Target, a CS domain-containing protein from Ostreococcus tauri: MDYSRFDAIELSSEDEEEEEEKRLICERRAAHDAVRRAMESRKRGDAREEIFGLGAGHHGEDVVSLREYAWEDGEREVRVCVELPEEDMSIISSGFRSHSLNVELCGTRRYRFAVAELSMEIRPNQSECFIDEYGRRLVCKIVKFGKCPWSVLACT
Starting binder, a nanobody: QVQLVESGGGVVQTGDSLMLSCTVSGHTISKASVGWFRQTPRKQREFVAAIDNRLGFEIYGNSVKGRFTVSRDNAKNMVYLRMNSLKPEDTAVYFCAVLESLGGSLNSAENYDYWGQGTQVTVSS

Backbone model:
Amino acid sequence: MDYSRFDAIELSSEDEEEEEEKRLICERRAAHDAVRRAMESRKRGDAREEIFGLGAGHHGEDVVSLREYAWEDGEREVRVCVELPEEDMSIISSGFRSHSLNVELCGTRRYRFAVAELSMEIRPNQSECFIDEYGRRLVCKIVKFGKCPWSVLACT
Amino acid sequence: QVQLVESGGGVVQTGDSLMLSCTVSGHTISKASVGWFRQTPRKQREFVAAIDNRLGFEIYGNSVKGRFTVSRDNAKNMVYLRMNSLKPEDTAVYFCAVLESLGGSLNSAENYDYWGQGTQVTVSS
């Protein structure tokens, strides 16, 4: 059995804690916005049912998939670039697994960039993603398990 | 037919700057990726730089990062490679190439669909 896989698994728990904190921040912003909208509705004299968030309560379930990307194949890592549709977005979670990734982001809406099956095995605990310094792009740095070239990013 | 023509090559001194141009005809580059590669007699073809025109994503080979800049002019259907702080090891034949296929990596020559004839750049010490 390959010991590097076990090491990768052990390290992923720290990434999960960091992603939990980011998710909590985005959830607090969404809750604050919902309260603000309810207060604005009261000022207009809107029905009490709007205060309970009937129209806005589950907008987070409407997740927009980001499907277009460009990427480069490095010797030890792959870099993926995804254009962000909004400014001032935040990553609320990123999950790397041995053959997949899932990144959730929030702005005024919820977004997801995901690859269900990457070409080859990666090192999840050494992989990361971030929004670039101009706030325009999501960059995923995916550390390969080996040094094999990838012909495609994702298996079909 | 898609055709690519490189221009702007020549002989320069170490430390000089040079700008290469790639004129693309037969297709618009605004939804394609354009890459620059270079070849010396002693080495395999090396990735230099690329730009994905849909996303504005630019990538650079490690040996040229910080010195070279790729850019485009969609109105003229051209891509440029600005090469600063040239070194003798930058001496090569430079090729531009177009990648129309989605999903291919930008830095793998095997993914590129159309290639130019190349232009020689020689950097004297």
């Amino acid at each position: 059995m390959d010991y590097s896989r076990f090491d990768a698994i052990e390290l992923s728990s720290e990434d999960e804690e960091e992603e939990e904190e980011k998710r909590l921040i985005c959830e607090r912003r969404a809750a604050h916005d919902a309260v603000r909208r309810a207060m604005e509705s009261r000022k207009r004299g809107d029905a009490r049912e709007e205060i309970f968030g009937l129209g806005a309560g589950h907008h987070g379930e409407d997740v927009v998939s980001l499907r277009e990307y460009a990427w480069e194949d490095g010797e030890r890592e792959v870099r993926v670039c995804v254009e962000l549709p909004e400014e001032d977005m935040s990553i609320i979670s990123s999950g790397f697994r041995s053959h997949s990734l899932n990144v959730e982001l929030c702005g005024t809406r919820r977004y997801r960039f995901a690859v269900a099956e990457l070409s080859m095995e990666i090192r999840p605990n050494q992989s990361e993603c971030f929004i670039d310094e101009y706030g325009r792009r999501l960059v995923c740095k995916i550390v390969k398990f080996g040094k094999c070239p990838w012909s495609v990013l994702a298996c079909t | 037919q898609v055709q690519l023509v490189e221009s702007g090559g020549g002989v320069v001194q170490t430390g000089d700057s040079l700008m290469l141009s790639c004129t693309v005809s037969g297709h618009t580059i605004s939804k394609a990726s354009v890459g620059w590669f270079r070849q010396t007699p002693r080495k395999q073809r090396e990735f230099v730089a690329a730009i994905d025109n849909r996303l504005g994503f630019e990538i650079y080979g490690n040996s040229v990062k910080g010195r070279f800049t790729v850019s485009r002019d969609n109105a003229k259907n051209m891509v440029y490679l600005r090469m600063n702080s040239l070194k003798p090891e930058d001496t090569a034949v430079y090729f531009c190439a177009v990648l129309e296929s989605l999903g291919g990596s930008l830095n793998s020559a095997e993914n590129y669909d159309y290639w130019g004839q190349g232009t020689q750049v020689t950097v004297s010490s």

CS domains share their β-sandwich fold with the Hsp90 co-chaperone p23. Every structure and outcome below is computed, read from how a model rates the predicted interface; nothing here has been measured. Residues are numbered sequentially along each chain, not by an antibody scheme.

The site lies mainly on strands of the target: Y69 to D73, then R79, C81 and E83, with R137 nearby and E68 and R136 in loops. It is mixed ground. Y69, A70, W71 and C81 offer greasy or aromatic surface, E68, E72, D73 and E83 are acidic, and R79, R136 and R137 are basic.

Two binder loops meet it. In CDR2, D52, L55 and F57 lie against the stretch around Y69, A70 and C81, I59 rests on E72, and the backbone of G56 hydrogen-bonds R137. In CDR3, G103 and L106 hydrogen-bond W71 through their backbones, S105 touches W71 and E72, and N107 reaches E72 and D73. Each variant below changes one residue of the best design so far and is judged against that design.

## G103→N

G103 sits in CDR3, where its backbone hydrogen-bonds the target's W71. Glycine has no side chain; asparagine brings a polar one. What does the replacement G103→N do to the complex?

It is predicted to leave stability about where it was, so the starting design stays the best so far. The binder shifts in its pose, the hydrogen bond to W71 goes, and N103 lies only loosely near W71, S151, V152 and L153. The new side chain probably adds little because it finds no firm partner.

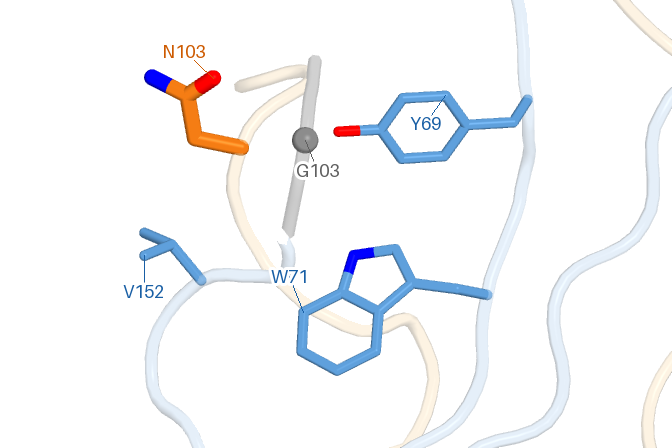
Close-up of G103→N, with the old side chain in gray, the new one in orange and the target's Y69, W71 and V152 in blue. Only one of the repeated predictions is pictured each time, with dashes for its possible hydrogen bonds; some don't hold up in repeat predictions, and the text doesn't count them.

## I59→L

I59, in CDR2, rests its greasy side chain on the target's E72. Leucine has the same number of carbons but branches one position further out. Does I59→L keep the fit?

This variant is predicted to destabilize the complex, and it is not carried forward. The model settles on no pose it trusts, so there are no new contacts to read. Since size and greasiness hardly change, the shape of the side chain may be what counts.

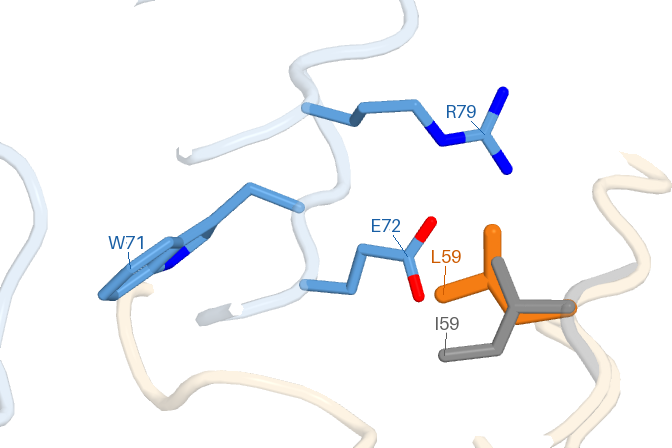
Close-up of I59→L, the variant laid onto the earlier design's pose, with the target's W71, E72 and R79.

## G103→T

Back at G103, whose backbone hydrogen-bonds W71, the replacement is now threonine, a smaller polar residue than asparagine and one that branches close to the backbone. How does G103→T compare with the starting design?

Again the predicted stability hardly moves, and the starting design remains the one to beat. T103 keeps the backbone hydrogen bond to W71, and its side chain makes no contact of its own. That would fit a position where the backbone does the work and the side chain is a bystander.

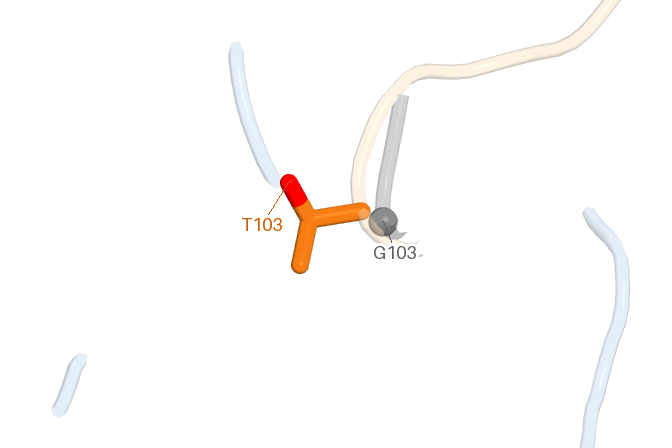
Close-up of G103→T, the old binder laid onto the new pose, with no target residue close enough to be drawn.

## N107→S

N107 lies towards the far end of the CDR3 contact. Its side chain rests on the target's E72 and D73 and hydrogen-bonds the backbone of D73. Serine is also polar and can also hydrogen-bond, but it is shorter. Is N107→S an even trade?

The variant is predicted to destabilize the complex strongly, and N107 stays. No trustworthy pose emerges, so the loss can't be traced contact by contact. Serine's shorter side chain may simply not reach what asparagine reaches.

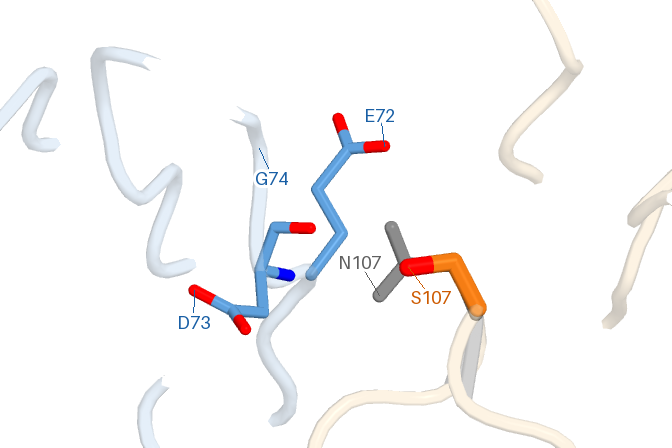
Close-up of N107→S, the variant laid onto the earlier design's pose, with the target's E72, D73 and G74.

## L55→E

L55, in CDR2, lays a greasy side chain against the target's Y69 and A70. Glutamate is of roughly similar length but carries a negative charge. What follows from L55→E?

A large predicted destabilization follows, and the variant is dropped. The model gives no reliable placement for E55. The likely reason is that a charged group is a poor match for the greasy surface that leucine covers.

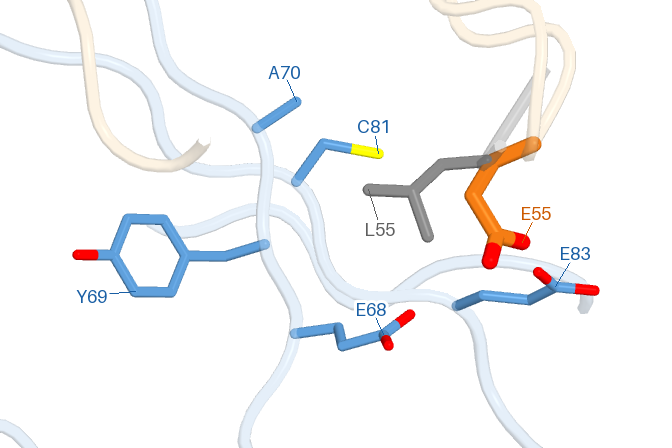
Close-up of L55→E, the variant laid onto the earlier design's pose, with the target's E68, Y69, A70, C81 and E83.

## G104→A

G104 follows G103 in CDR3 and makes only loose contact with the target's W71. Alanine adds a single methyl group. Does G104→A matter at so slight a contact?

It does: the complex is predicted to be destabilized, plainly though not drastically, and glycine is kept. The variant has no pose firm enough to interpret, and G104's sparse contacts don't explain the loss.

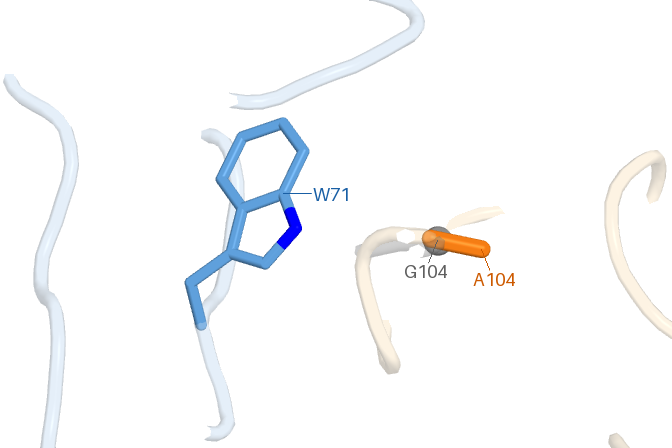
Close-up of G104→A, with the target's W71.

## F57→W

F57, in CDR2, presses its ring against the target's A70 and C81. Tryptophan is also aromatic, but larger. What does F57→W do?

This replacement is predicted to stabilize the complex strongly, and it becomes the best design so far. W57 still covers A70 and C81 and now also reaches W71 and R79. The binder shifts as well: the neighbouring R54 forms a salt bridge with the target's E68, while L55 leaves Y69 for C81 and E83. The broader aromatic surface is a likely cause, though the shift and the new salt bridge may share in the gain.

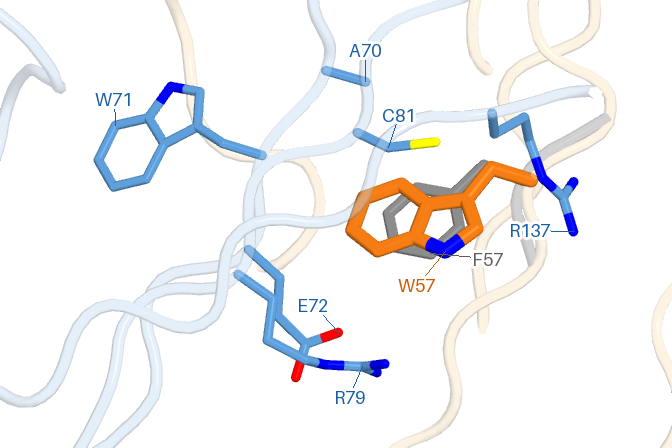
Close-up of F57→W, the old binder laid onto the new pose, with the target's A70, W71, E72, R79, C81 and R137.

## G104→V, with W57 in place

With W57 carried forward, G104 still lies loosely by the target's W71. Valine is greasy and bulkier than alanine. How does G104→V fare here?

The variant is predicted to destabilize the complex, so G104 is retained. Yet V104 gains a backbone hydrogen bond to W71, which on its own would look like an improvement. The contacts therefore don't account for the result.

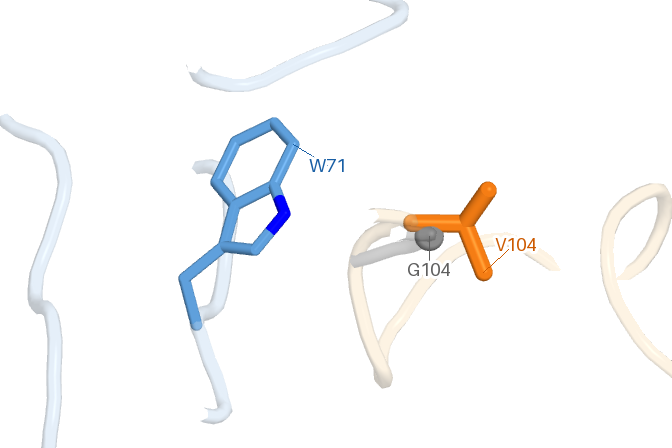
Close-up of G104→V, with the target's W71.

## G103→N, with W57 in place

G103 continues to hydrogen-bond W71 through its backbone. Does asparagine at this position behave differently now that W57 is there?

No real change in stability is predicted, and the W57 design stays the best so far. The binder again shifts, the backbone hydrogen bond disappears, and N103 stays only loosely near W71. With no firm contact for the new side chain, a neutral result is unsurprising.

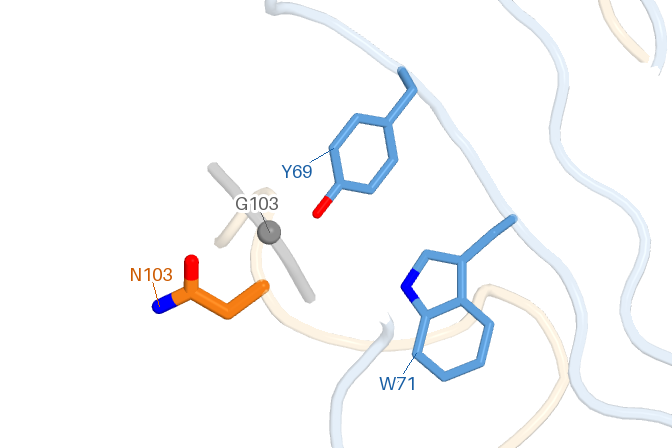
Close-up of G103→N in the W57 design, with the target's Y69 and W71.

## D52→W

D52, in CDR2, touches the target's A70 with a short, negatively charged side chain. Tryptophan swaps that charge for a large aromatic surface. What does D52→W change?

The complex is predicted to be stabilized, a plain gain, and the design with W52 and W57 becomes the best so far. W52 spreads over E68, Y69, A70 and C81. Around it, R54 adds contact and a salt bridge with E83, and L55 trades C81 for R137. Tryptophan probably suits this patch because it covers the greasy surface that aspartate leaves mostly bare.

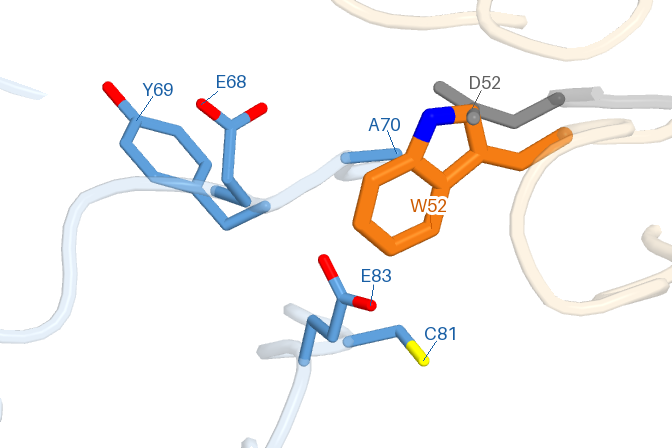
Close-up of D52→W, with the target's E68, Y69, A70, C81 and E83.

## S105→D

S105, in CDR3, rests a small polar side chain on the target's W71 and E72. Aspartate is a little larger and negatively charged. Can S105→D be accommodated?

Apparently not: the replacement is predicted to destabilize the complex strongly, and S105 is kept. The model offers no dependable pose. Like charges repel, so placing aspartate beside the target's acidic E72 is the probable fault.

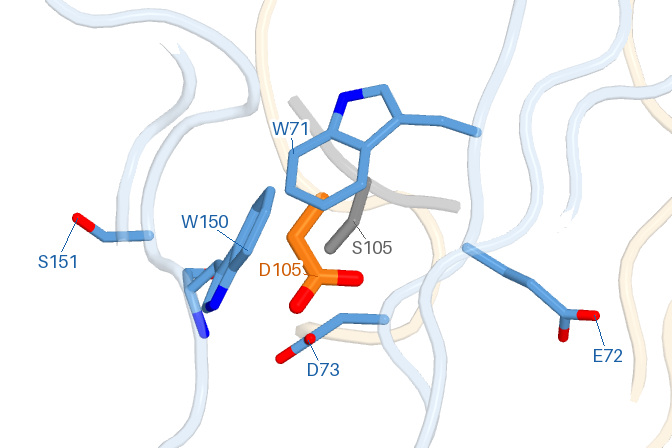
Close-up of S105→D, the variant laid onto the earlier design's pose, with the target's W71, E72, D73, W150 and S151.

## G56→T

G56 sits in CDR2 between L55 and W57, and its backbone hydrogen-bonds the target's R137. Threonine adds a side chain where there was none. What happens with G56→T?

It is predicted to destabilize the complex, and the variant goes no further. T56 is left only loosely near R137, without the hydrogen bond. L55 loses its own backbone hydrogen bond to R137, and R54 no longer rests on E83. The added bulk may disturb how this part of the loop sits.

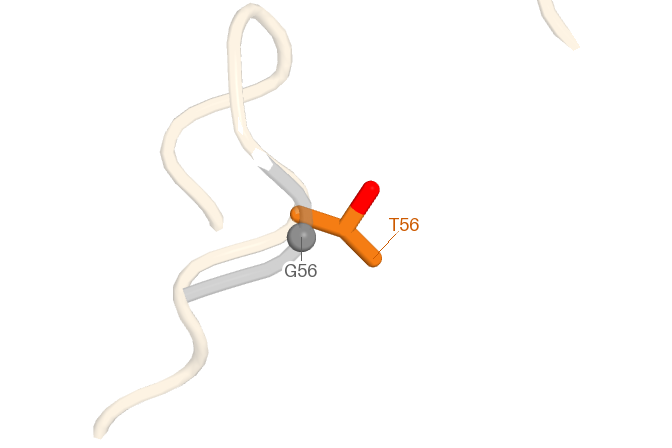
Close-up of G56→T, with no target residue close enough to be drawn.

## W57→N

In the best design so far, W57 covers the target's A70, W71, R79, C81 and R137. Asparagine is much smaller and polar. How much does the complex depend on that tryptophan?

A great deal, by this prediction: W57→N strongly destabilizes the modelled complex, and W57 stays. The variant has no pose worth reading. Asparagine can't replace the wide aromatic surface, which is the likeliest reason.

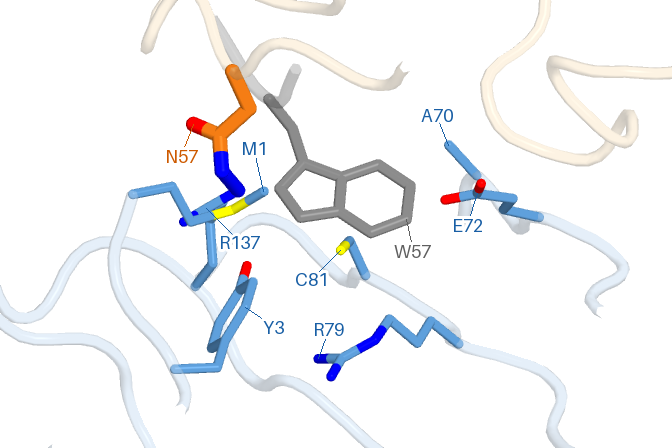
Close-up of W57→N, with the target's A70, E72, R79, C81 and R137 among the residues drawn.

## G103→A

G103 still hydrogen-bonds W71 through its backbone. Alanine is the smallest side chain that can be added. Does G103→A shift the balance?

The predicted stability is essentially unchanged, so the design with W52 and W57 remains the best so far. A103 keeps the backbone hydrogen bond, and its methyl group touches nothing on the target. Such a small addition, pointing at no partner, would be expected to do little.

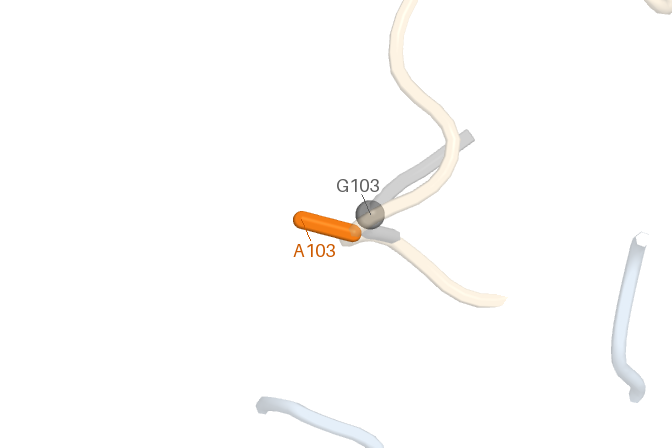
Close-up of G103→A, with no target residue close enough to be drawn.

## L106→I

L106, in CDR3, does two jobs: its side chain rests on the target's A70, and its backbone pairs with that of W71. Isoleucine is equally greasy but branches next to the backbone. Does L106→I preserve both?

Only one of them, and the complex is predicted to be strongly destabilized, so leucine is kept. The backbone pairing with W71 survives, but the contact with A70 is lost. Further off, W52 leaves E68, and both L55 and G56 lose their backbone hydrogen bonds to R137. With greasiness unchanged, the altered shape of the side chain is the likely culprit.

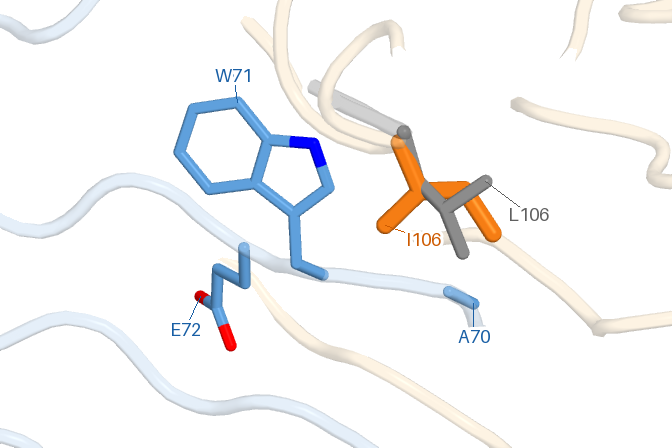
Close-up of L106→I, with the target's A70, W71 and E72.

## G104→V, with W52 and W57 in place

G104 remains a glycine with only loose contact to W71. Valine has been tried here before, when position 52 was still aspartate. With W52 present, does G104→V give the same answer?

It gives the opposite one: the variant is predicted to stabilize the complex, a plain gain, and becomes the best design so far. The binder shifts, V104 pairs backbone to backbone with W71, and G103 does the same with Y69. In exchange, R54 loses some of its contact with E68 and E83. The extra backbone pairing may help, but valine also gained a hydrogen bond to W71 in the earlier background and lost out there. The benefit seems to depend on the surrounding design, in a way the contacts don't fully explain.

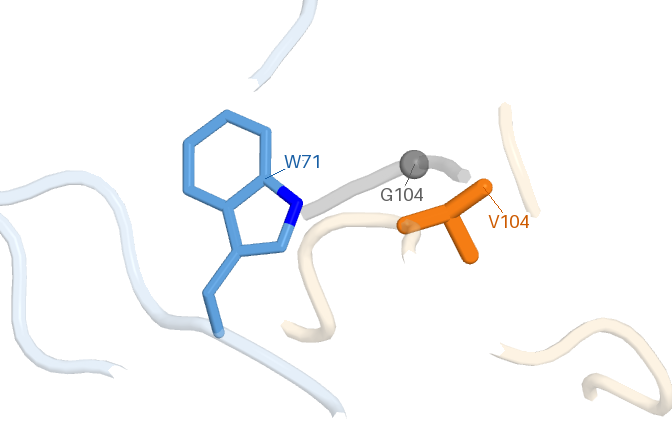
Close-up of G104→V in the design with W52 and W57, with the target's W71.

## G103→R

G103 now hydrogen-bonds both Y69 and W71 through its backbone. Arginine is long and positively charged, able to reach target residues that the smaller replacements could not. Does G103→R make use of that reach?

It does reach, yet the predicted stability stays about the same, and G103 is kept. R103 holds both backbone hydrogen bonds, lies against R67 and Y69, and hydrogen-bonds the backbone of R67 through its side chain. The benefit may be offset by bringing two positive charges together.

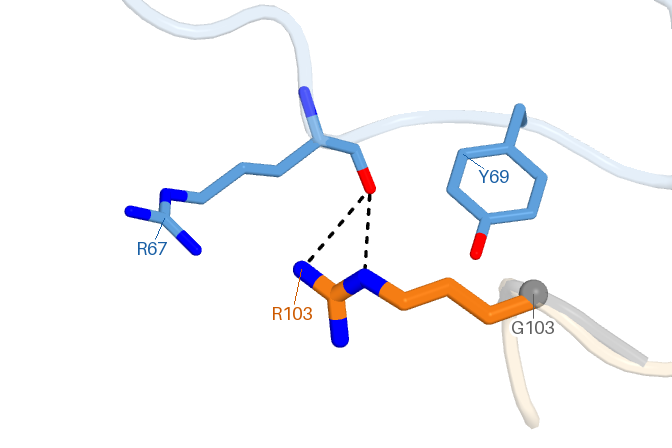
Close-up of G103→R, with the target's R67 and Y69.

## N107→K

N107 still rests on E72 and D73 and hydrogen-bonds the backbone of D73. Lysine is longer and positively charged, and both neighbours are acidic. Does N107→K profit from the opposite charges?

The prediction says no: the complex is strongly destabilized, and asparagine stays. No credible pose is found for K107. Attraction between charges evidently isn't enough here, perhaps because the longer side chain doesn't fit where asparagine does.

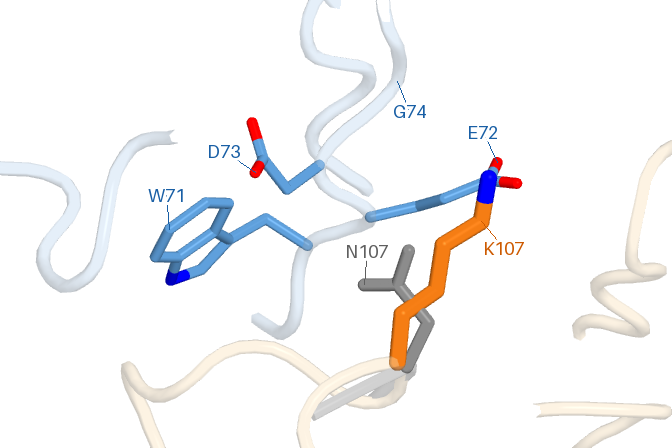
Close-up of N107→K, the variant laid onto the earlier design's pose, with the target's W71, E72, D73 and G74.

## What this target wants from a binder

The best design overall carries D52→W, F57→W and G104→V, and is predicted to form a far more stable complex than the starting nanobody.

Final design: QVQLVESGGGVVQTGDSLMLSCTVSGHTISKASVGWFRQTPRKQREFVAAIWNRLGWEIYGNSVKGRFTVSRDNAKNMVYLRMNSLKPEDTAVYFCAVLESLGVSLNSAENYDYWGQGTQVTVSS

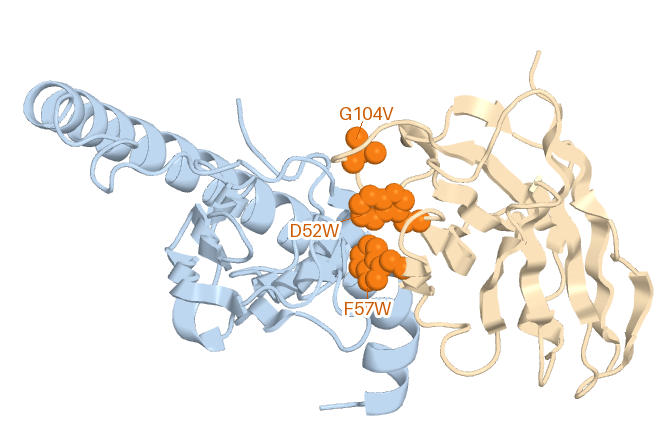
The whole final complex, with the target in pale blue, the binder in pale orange and the side chains that differ from the start as orange spheres.

The predictions favor broad aromatic surface in CDR2. Position 57 gives the clearest case: tryptophan improves on phenylalanine, and asparagine fails badly. Tryptophan at 52 also helps, covering Y69, A70 and C81. Between them, position 55 wants a greasy side chain rather than a negative charge, and position 56 is best left as glycine, whose backbone meets R137. R54 bridges the acidic E68 and E83 in the final model; it is never varied, so its importance is only inferred. At 59, isoleucine is preferred to leucine.

In CDR3, shape and polarity both matter. Position 106 calls for leucine, since even isoleucine is strongly disfavored. Position 107 calls for asparagine: the shorter serine and the longer, charged lysine both fail. Position 105 should stay small and uncharged, because a negative charge there faces E72.

Position 103 is tolerant. Asparagine, threonine, alanine and arginine all leave the predicted stability about the same, so it is a poor place to look for gains. Position 104 depends on context: alanine hurts in the starting design, and valine hurts beside D52 but helps once W52 is present. An edit that fails in one background can therefore merit another try after its surroundings change.

Above all, the predictions advise against putting negative charge on this acidic, partly greasy surface, and against disturbing the side chains at 106 and 107, where every replacement tried is costly.